A minibinder against a DUF433 domain-containing protein

The target was a DUF433 domain-containing protein from Actinomycetes, possibly a single domain of it, with the sequence MPFVGVIEAYVLRALRDAGMTLAAIDKAAAIVRKEFDDPYALARRRIATDGVNLFVKLADESLVRAHDEQRAIPEVLRDHLRFIEWATDDTPARLHLRTFPKTADVIIDPRFGWGAPVLESTKIRVADIVGLWKTGEAMTDVADEYDLDVRVVEDIIRAATPATAAA

The starting design was a minibinder of 88 residues: SDEWKRQLEILPENAEIIFGGPDFFVEFLEYVSRHYGIDVEEFFRGKREEYRRKRAEVADDPVRAARYDDTIELIDYALRELARRRAQ

The site had three parts. The binder's first helix lay along target Pro2 and a nonpolar patch that included Phe100, Ile108 and Pro117. Its second helix crossed a face where target Ala9 and Leu12 sat among the charges of Glu8, Arg13, Arg16, Asp26 and Arg33. Its fourth helix reached target Asp128 and Thr135. All structures and binding effects described here were inferred by computation, and none was observed. Each candidate was made from the best design so far, the incumbent, and compared with it.

The first candidate had glutamate in place of Arg6 and glutamine in place of Arg34. Arg6, in the first helix, had no steady target contact, while Arg34, in the second, formed a salt bridge with target Asp26. Predicted engagement of the target waned, and the binder could not be placed reliably. Losing the ion pair was a plausible cause, though the charge reversal at position 6 may have contributed.

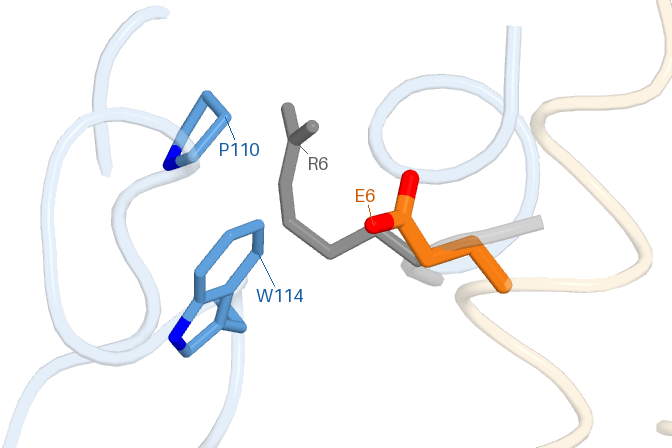
Glutamate in place of Arg6 near target Pro110 and Trp114, with the old side chain gray, the new one orange and target residues blue. Throughout, dashed lines are the polar contacts of just the one model drawn; a bond that most other predictions lack is treated as absent in the text.

Next came aspartate in place of Tyr36, a second-helix residue that hydrogen-bonded to target Glu8 and rested against target Tyr40. The change decreased predicted affinity and left the binding mode uncertain. Aspartate probably offered too little surface to replace the ring, and it brought a like charge toward Glu8.

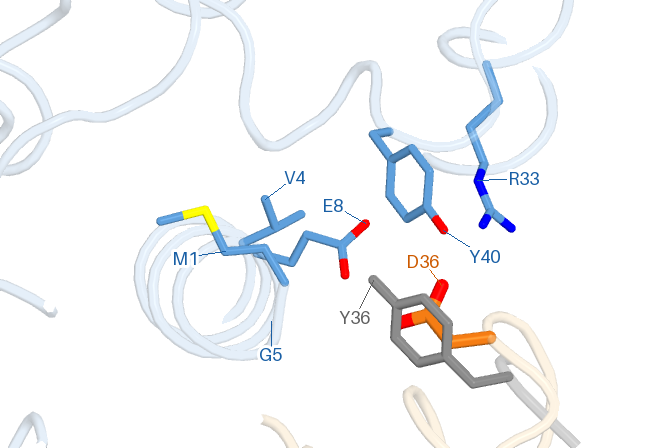
Aspartate in place of Tyr36, with target Glu8, Arg33 and Tyr40.

Another candidate had glutamate in place of Asp70, which grazed target Lys134 from the fourth helix. It was predicted to perform on par with the incumbent and was not kept. The longer side chain formed a salt bridge with Lys134, but an ion pair competing with water may be worth little.

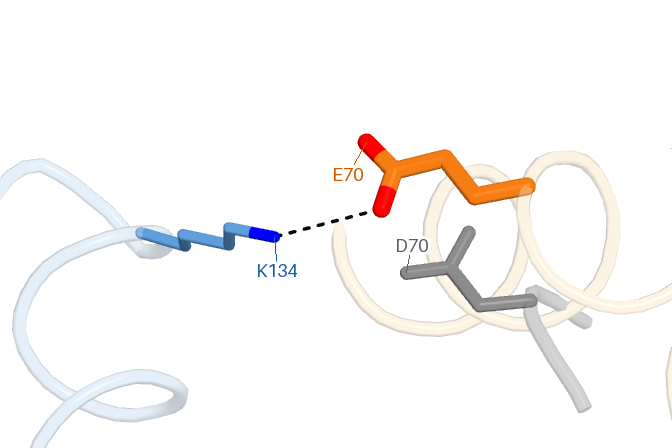
Glutamate in place of Asp70, with target Lys134.

Aspartate was then tried in place of His35, which leaned on target Arg33 from the second helix. Modelled engagement weakened, and no dependable complex emerged. Although a carboxylate could pair with Arg33, the target's nearby Glu8 and Asp26 may have repelled it.

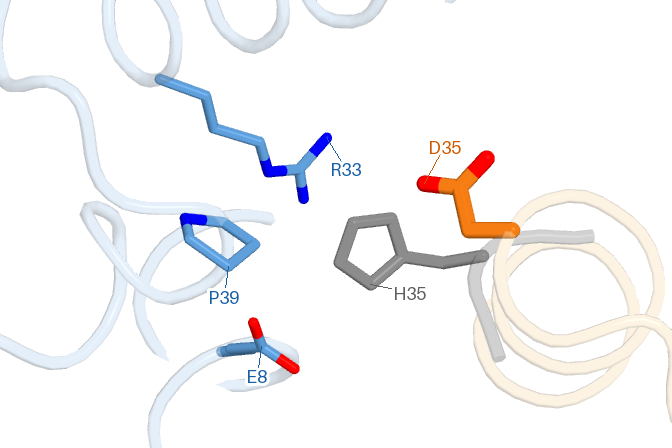
Aspartate in place of His35, with target Glu8, Arg33 and Pro39.

The following candidate combined alanine in place of Glu13 with glutamine in place of Glu27. Glu13, in the first helix, only brushed target Ala127, whereas Glu27, in the second, formed a salt bridge with target Arg16. The edits lowered predicted affinity, and the binder's position became doubtful. Neutralizing the partner of Arg16 seemed the likelier cause, but neither edit was tested alone.

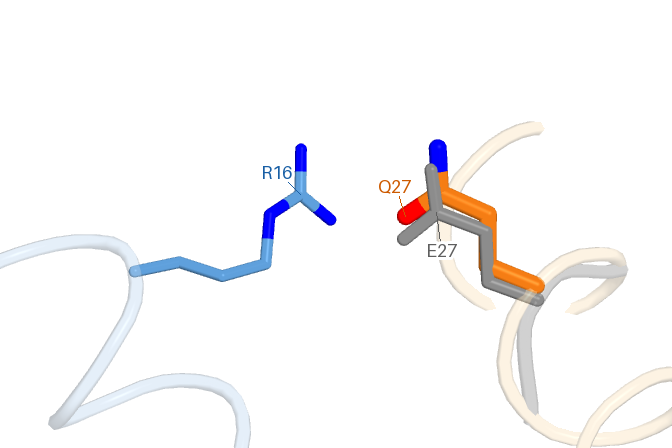
Glutamine in place of Glu27 beside target Arg16, with the variant laid onto the earlier design's pose.

Glutamate in place of Phe19 was paired with methionine in place of Arg67. Phe19, in the first helix, made a backbone hydrogen bond to target Arg13, and Arg67, in the fourth, formed a salt bridge with target Asp128. The variant performed worse than the incumbent in the prediction, with no credible placement. Methionine could not preserve the ion pair, and a charge may have been unwelcome where the phenyl ring had been.

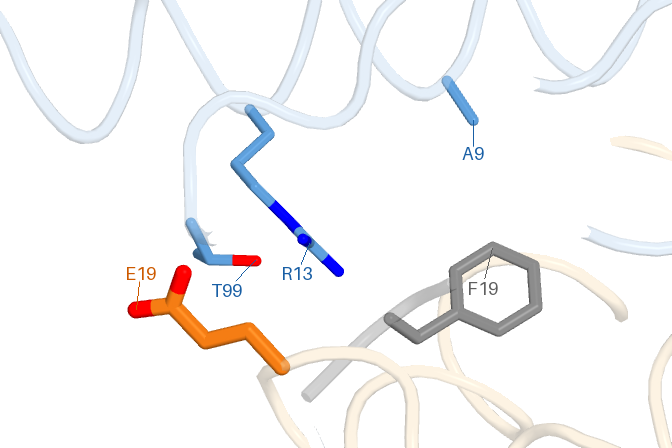
Glutamate in place of Phe19 near target Ala9 and Arg13, with the variant laid onto the earlier design's pose.

Phenylalanine in place of Ile17 came with glutamine in place of Phe28. From the first helix, Ile17 nestled among target Phe100, Pro117, Val126 and Ala127, and from the second, Phe28 covered target Ala9. Computed engagement declined, and the arrangement of the complex was unresolved. The new ring may have crowded the pocket, or glutamine may have been too polar a cover for Ala9.

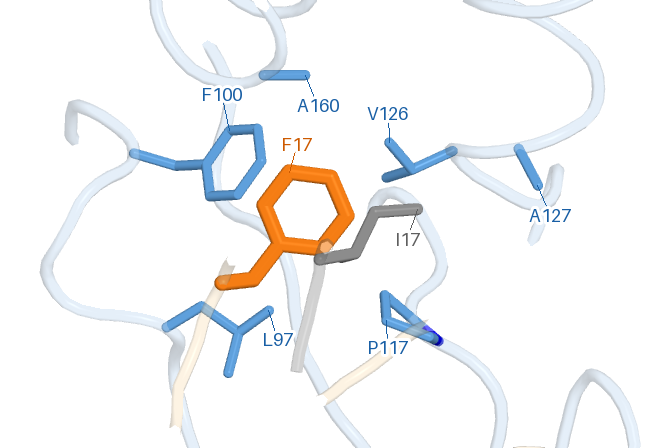
Phenylalanine in place of Ile17, with target Phe100, Pro117, Val126 and Ala127.

Valine in place of Ile17 altered the same pocket residue on its own. The change left predicted affinity about the same, and isoleucine was retained. Valine still met target Phe100 and Pro117 but no longer reached Val126 or Ala127, which suggested that the first pair mattered more.

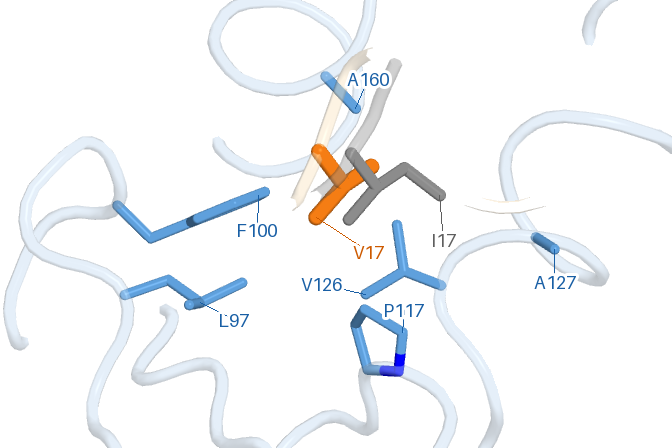
Valine in place of Ile17, with target Phe100, Pro117, Val126 and Ala127.

Leucine in place of that same Ile17 was combined with proline in place of Tyr36, the partner of target Glu8 and Tyr40. This variant was predicted to fare worse than the incumbent and could not be positioned with confidence. Proline, like aspartate, removed the ring and its hydroxyl, and it may also have distorted the helix. The effect of leucine could not be separated out.

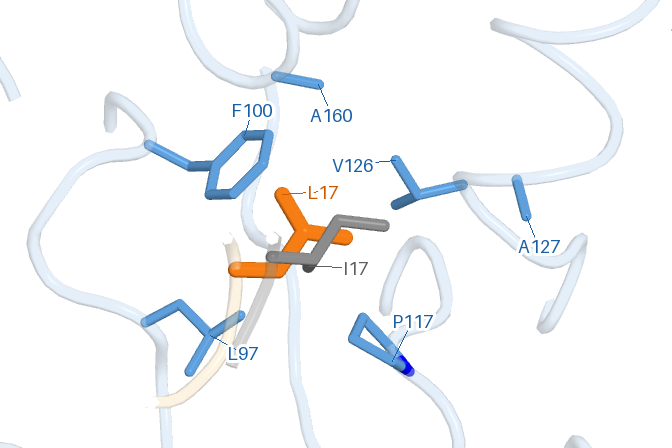
Leucine in place of Ile17, with target Phe100, Pro117, Val126 and Ala127.

A further candidate had tyrosine in place of Phe19 and glutamine in place of Arg34, the binder residues bonded to target Arg13 and Asp26 respectively. Predicted engagement fell, and no trustworthy binding mode was found. The salt bridge was again forfeited, but with a second edit present its importance remained unsettled.

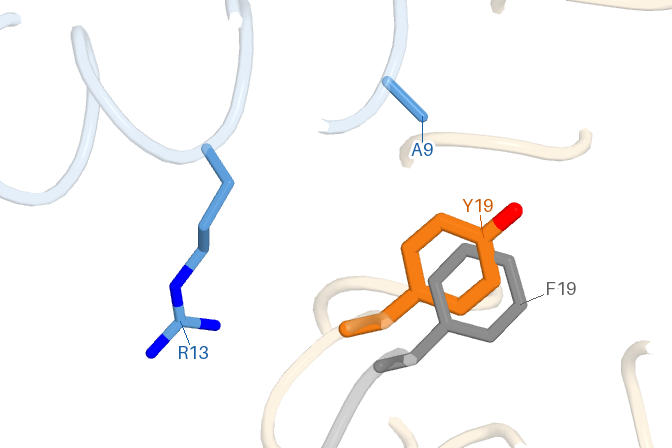
Tyrosine in place of Phe19, with target Ala9 and Arg13.

Tyrosine in place of Phe19 was then examined alone. The change decreased computed affinity and left the complex ill defined, so it could have accounted for the preceding result. The bond to target Arg13 offered no explanation, since it came from the backbone. Perhaps this position, near target Ala9, suited neither a hydroxyl nor a carboxylate.

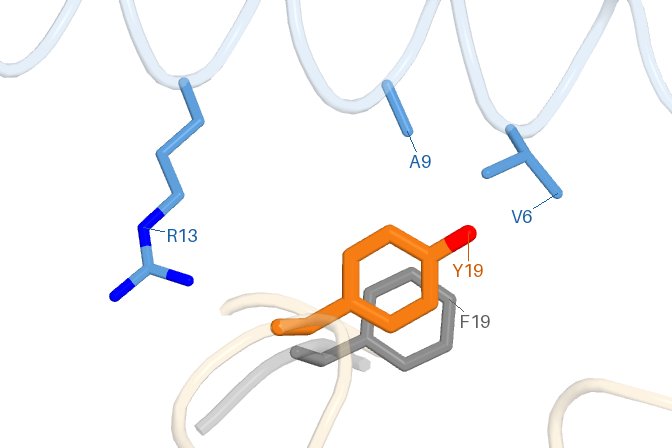
Tyrosine in place of Phe19, with target Val6, Ala9 and Arg13.

Asparagine was next put in place of His35, the neighbor of target Arg33. The variant was predicted to perform far better than the incumbent and replaced it. Asn35 stayed against Arg33 and hydrogen-bonded to both it and target Asp26. An amide can donate to an acid while accepting from an arginine, which probably explained its advantage over aspartate. Elsewhere, binder Trp4 settled against target Glu8 and Tyr40, binder Gln7 bonded to the backbone of target Val4, and binder Glu3 left target Pro2.

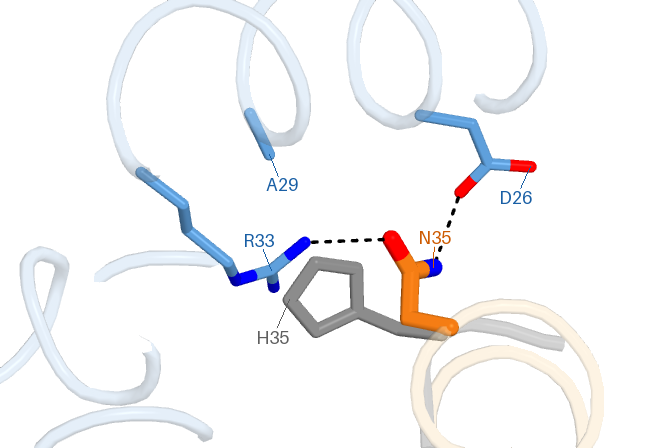
Asparagine in place of His35, with target Asp26, Ala29 and Arg33 and the old binder laid onto the new pose.

Leucine in place of Asn35 then altered the residue linking target Asp26 and Arg33. Modelled engagement dropped sharply, and the binder had no convincing position. Leucine is similar in size but its side chain cannot form hydrogen bonds, so polarity appeared essential between these charges.

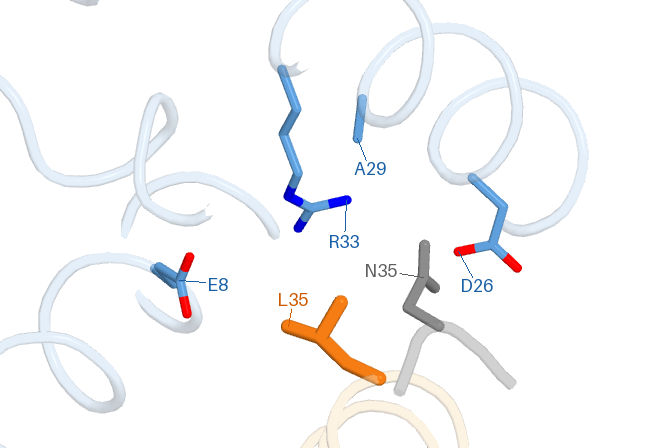
Leucine in place of Asn35, with target Glu8, Asp26, Ala29 and Arg33.

Tyrosine in place of Ile10 was tried with isoleucine in place of Ala66. Ile10, in the first helix, now touched target Pro2, while Ala66, in the fourth, had no lasting contact. The edits increased predicted affinity, and both were carried forward. Tyr10 lay against target Met1 and Pro2, and Ile66 against target Lys134 and Thr135. Binder Val63 gained target Gly131, although binder Gln7 and Asn35 no longer sat snugly against target Val4 and Arg33 respectively. Both larger side chains plausibly buried more surface, and neither could be credited alone.

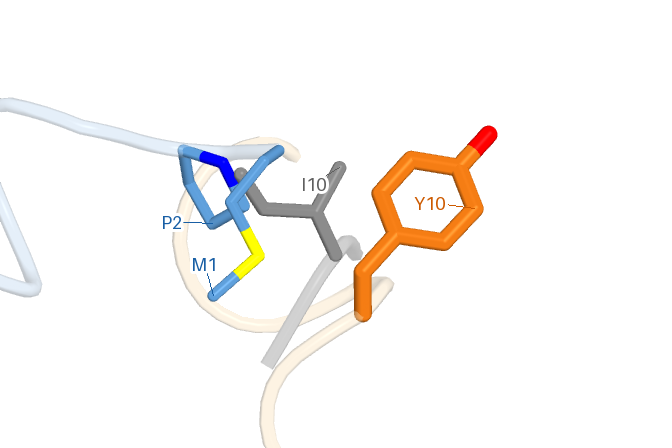
Tyrosine in place of Ile10, with target Met1 and Pro2.

Serine was then put in place of Gln7, a first-helix residue that by now touched target Pro2 and Gly5 and hydrogen-bonded to the Gly5 backbone. The variant outperformed the incumbent in the prediction and succeeded it. Ser7 stayed against Pro2 and bonded to the backbone of both Pro2 and Gly5, though binder Tyr10 lost target Met1 and binder Ile18 lost target Val6. A short hydroxyl side chain probably fitted this exposed main chain more closely than a long, flexible amide.

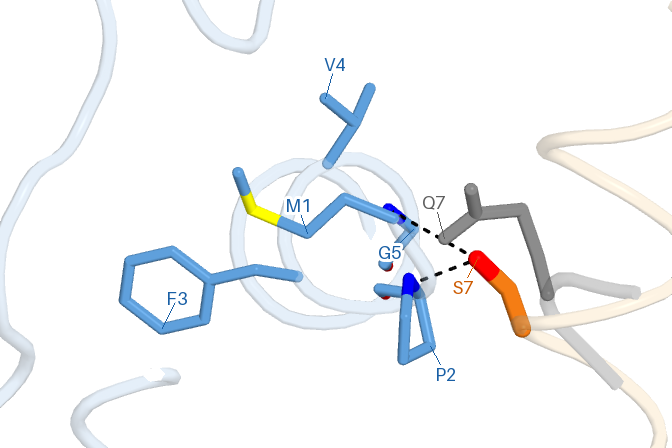
Serine in place of Gln7, with target Met1 through Gly5.

The next candidate had isoleucine in place of Tyr10 and glycine in place of Asp60. In the incumbent, Tyr10 touched target Pro2, Val6, Gly115 and Ala116 and bonded to the Gly115 backbone, while Asp60 sat in a loop without steady target contact. Predicted engagement waned. Ile10 kept only Pro2, and Gly60 made no regular contact. Binder Glu3 gained target Val4, and binder Phe24 lost target Ala9. Either the smaller footprint or a loosened loop could have been responsible.

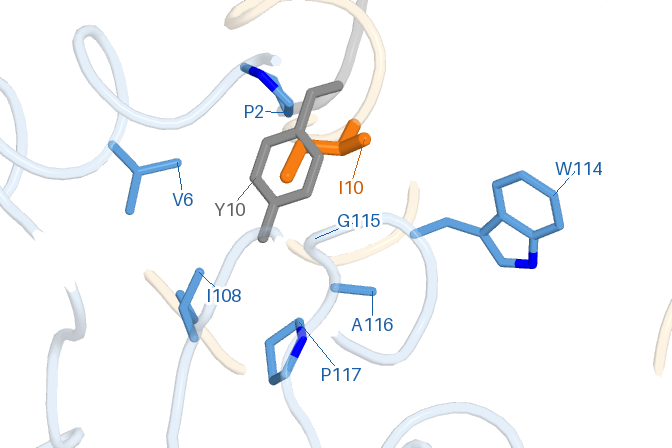
Isoleucine in place of Tyr10, with target Pro2, Val6, Gly115 and Ala116.

Isoleucine in place of Tyr10, with the same contacts at stake, was also paired with alanine in place of Pro12, a first-helix residue that did not steadily touch the target. The edits increased predicted affinity, and both were kept. Ile10 now met target Val6 and Gly115, while Ala12 stayed clear of the target. Binder Arg6 bonded to the backbone of target Trp114, and binder Ser7 and Leu11 closed on target Gly5 and Val6 respectively, while binder Tyr31 eased away from target Glu8. Alanine may have allowed a more regular helix that seated better. Since Ile10 appeared in both a loss and a gain, its companion edit probably tipped the balance.

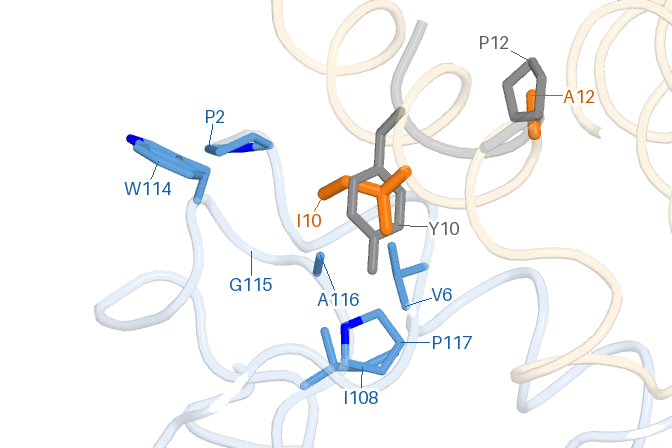
Isoleucine in place of Tyr10 and alanine in place of Pro12, with target Pro2, Val6, Trp114 and Gly115.

This candidate was the best overall, with a confidently modelled interface and predicted binding far better than at the start. It differed from the starting design by Ser7, Ala12, Asn35 and Ile66, and its sequence was SDEWKRSLEILAENAEIIFGGPDFFVEFLEYVSRNYGIDVEEFFRGKREEYRRKRAEVADDPVRAIRYDDTIELIDYALRELARRRAQ

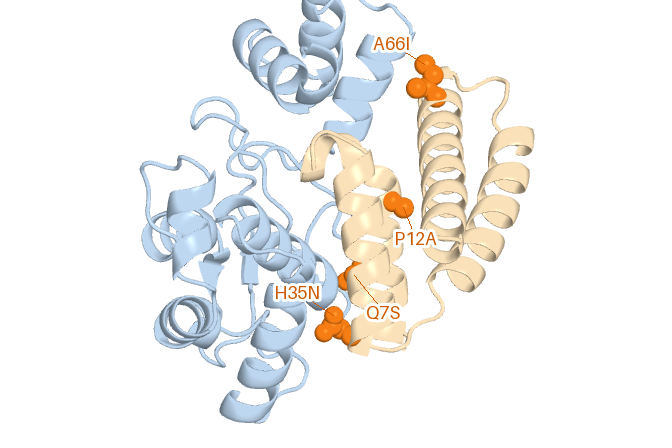
The final complex, with the target pale blue, the binder pale orange and side chains that differ from the start as orange spheres.

Above all, the predictions favored a neutral amide at binder position 35, between target Asp26 and Arg33, and disfavored aspartate or leucine there. They also favored serine at 7 against the target's N-terminal backbone, phenylalanine over tyrosine at 19, and tyrosine at 36 beside target Glu8 and Tyr40. Isoleucine or valine served at 17, against target Phe100 and Pro117, and either acid served at 70.

Evidence from paired edits was less certain. It favored isoleucine at 66 against target Lys134 and Thr135, alanine over proline at 12, and keeping Phe28 over target Ala9. It also favored preserving the salt bridges from binder Glu27, Arg34 and Arg67 to target Arg16, Asp26 and Asp128. The features to avoid, by these predictions, were acids facing the target's acids, polar groups on its nonpolar patches, and a nonpolar side chain where its charges needed hydrogen-bond partners.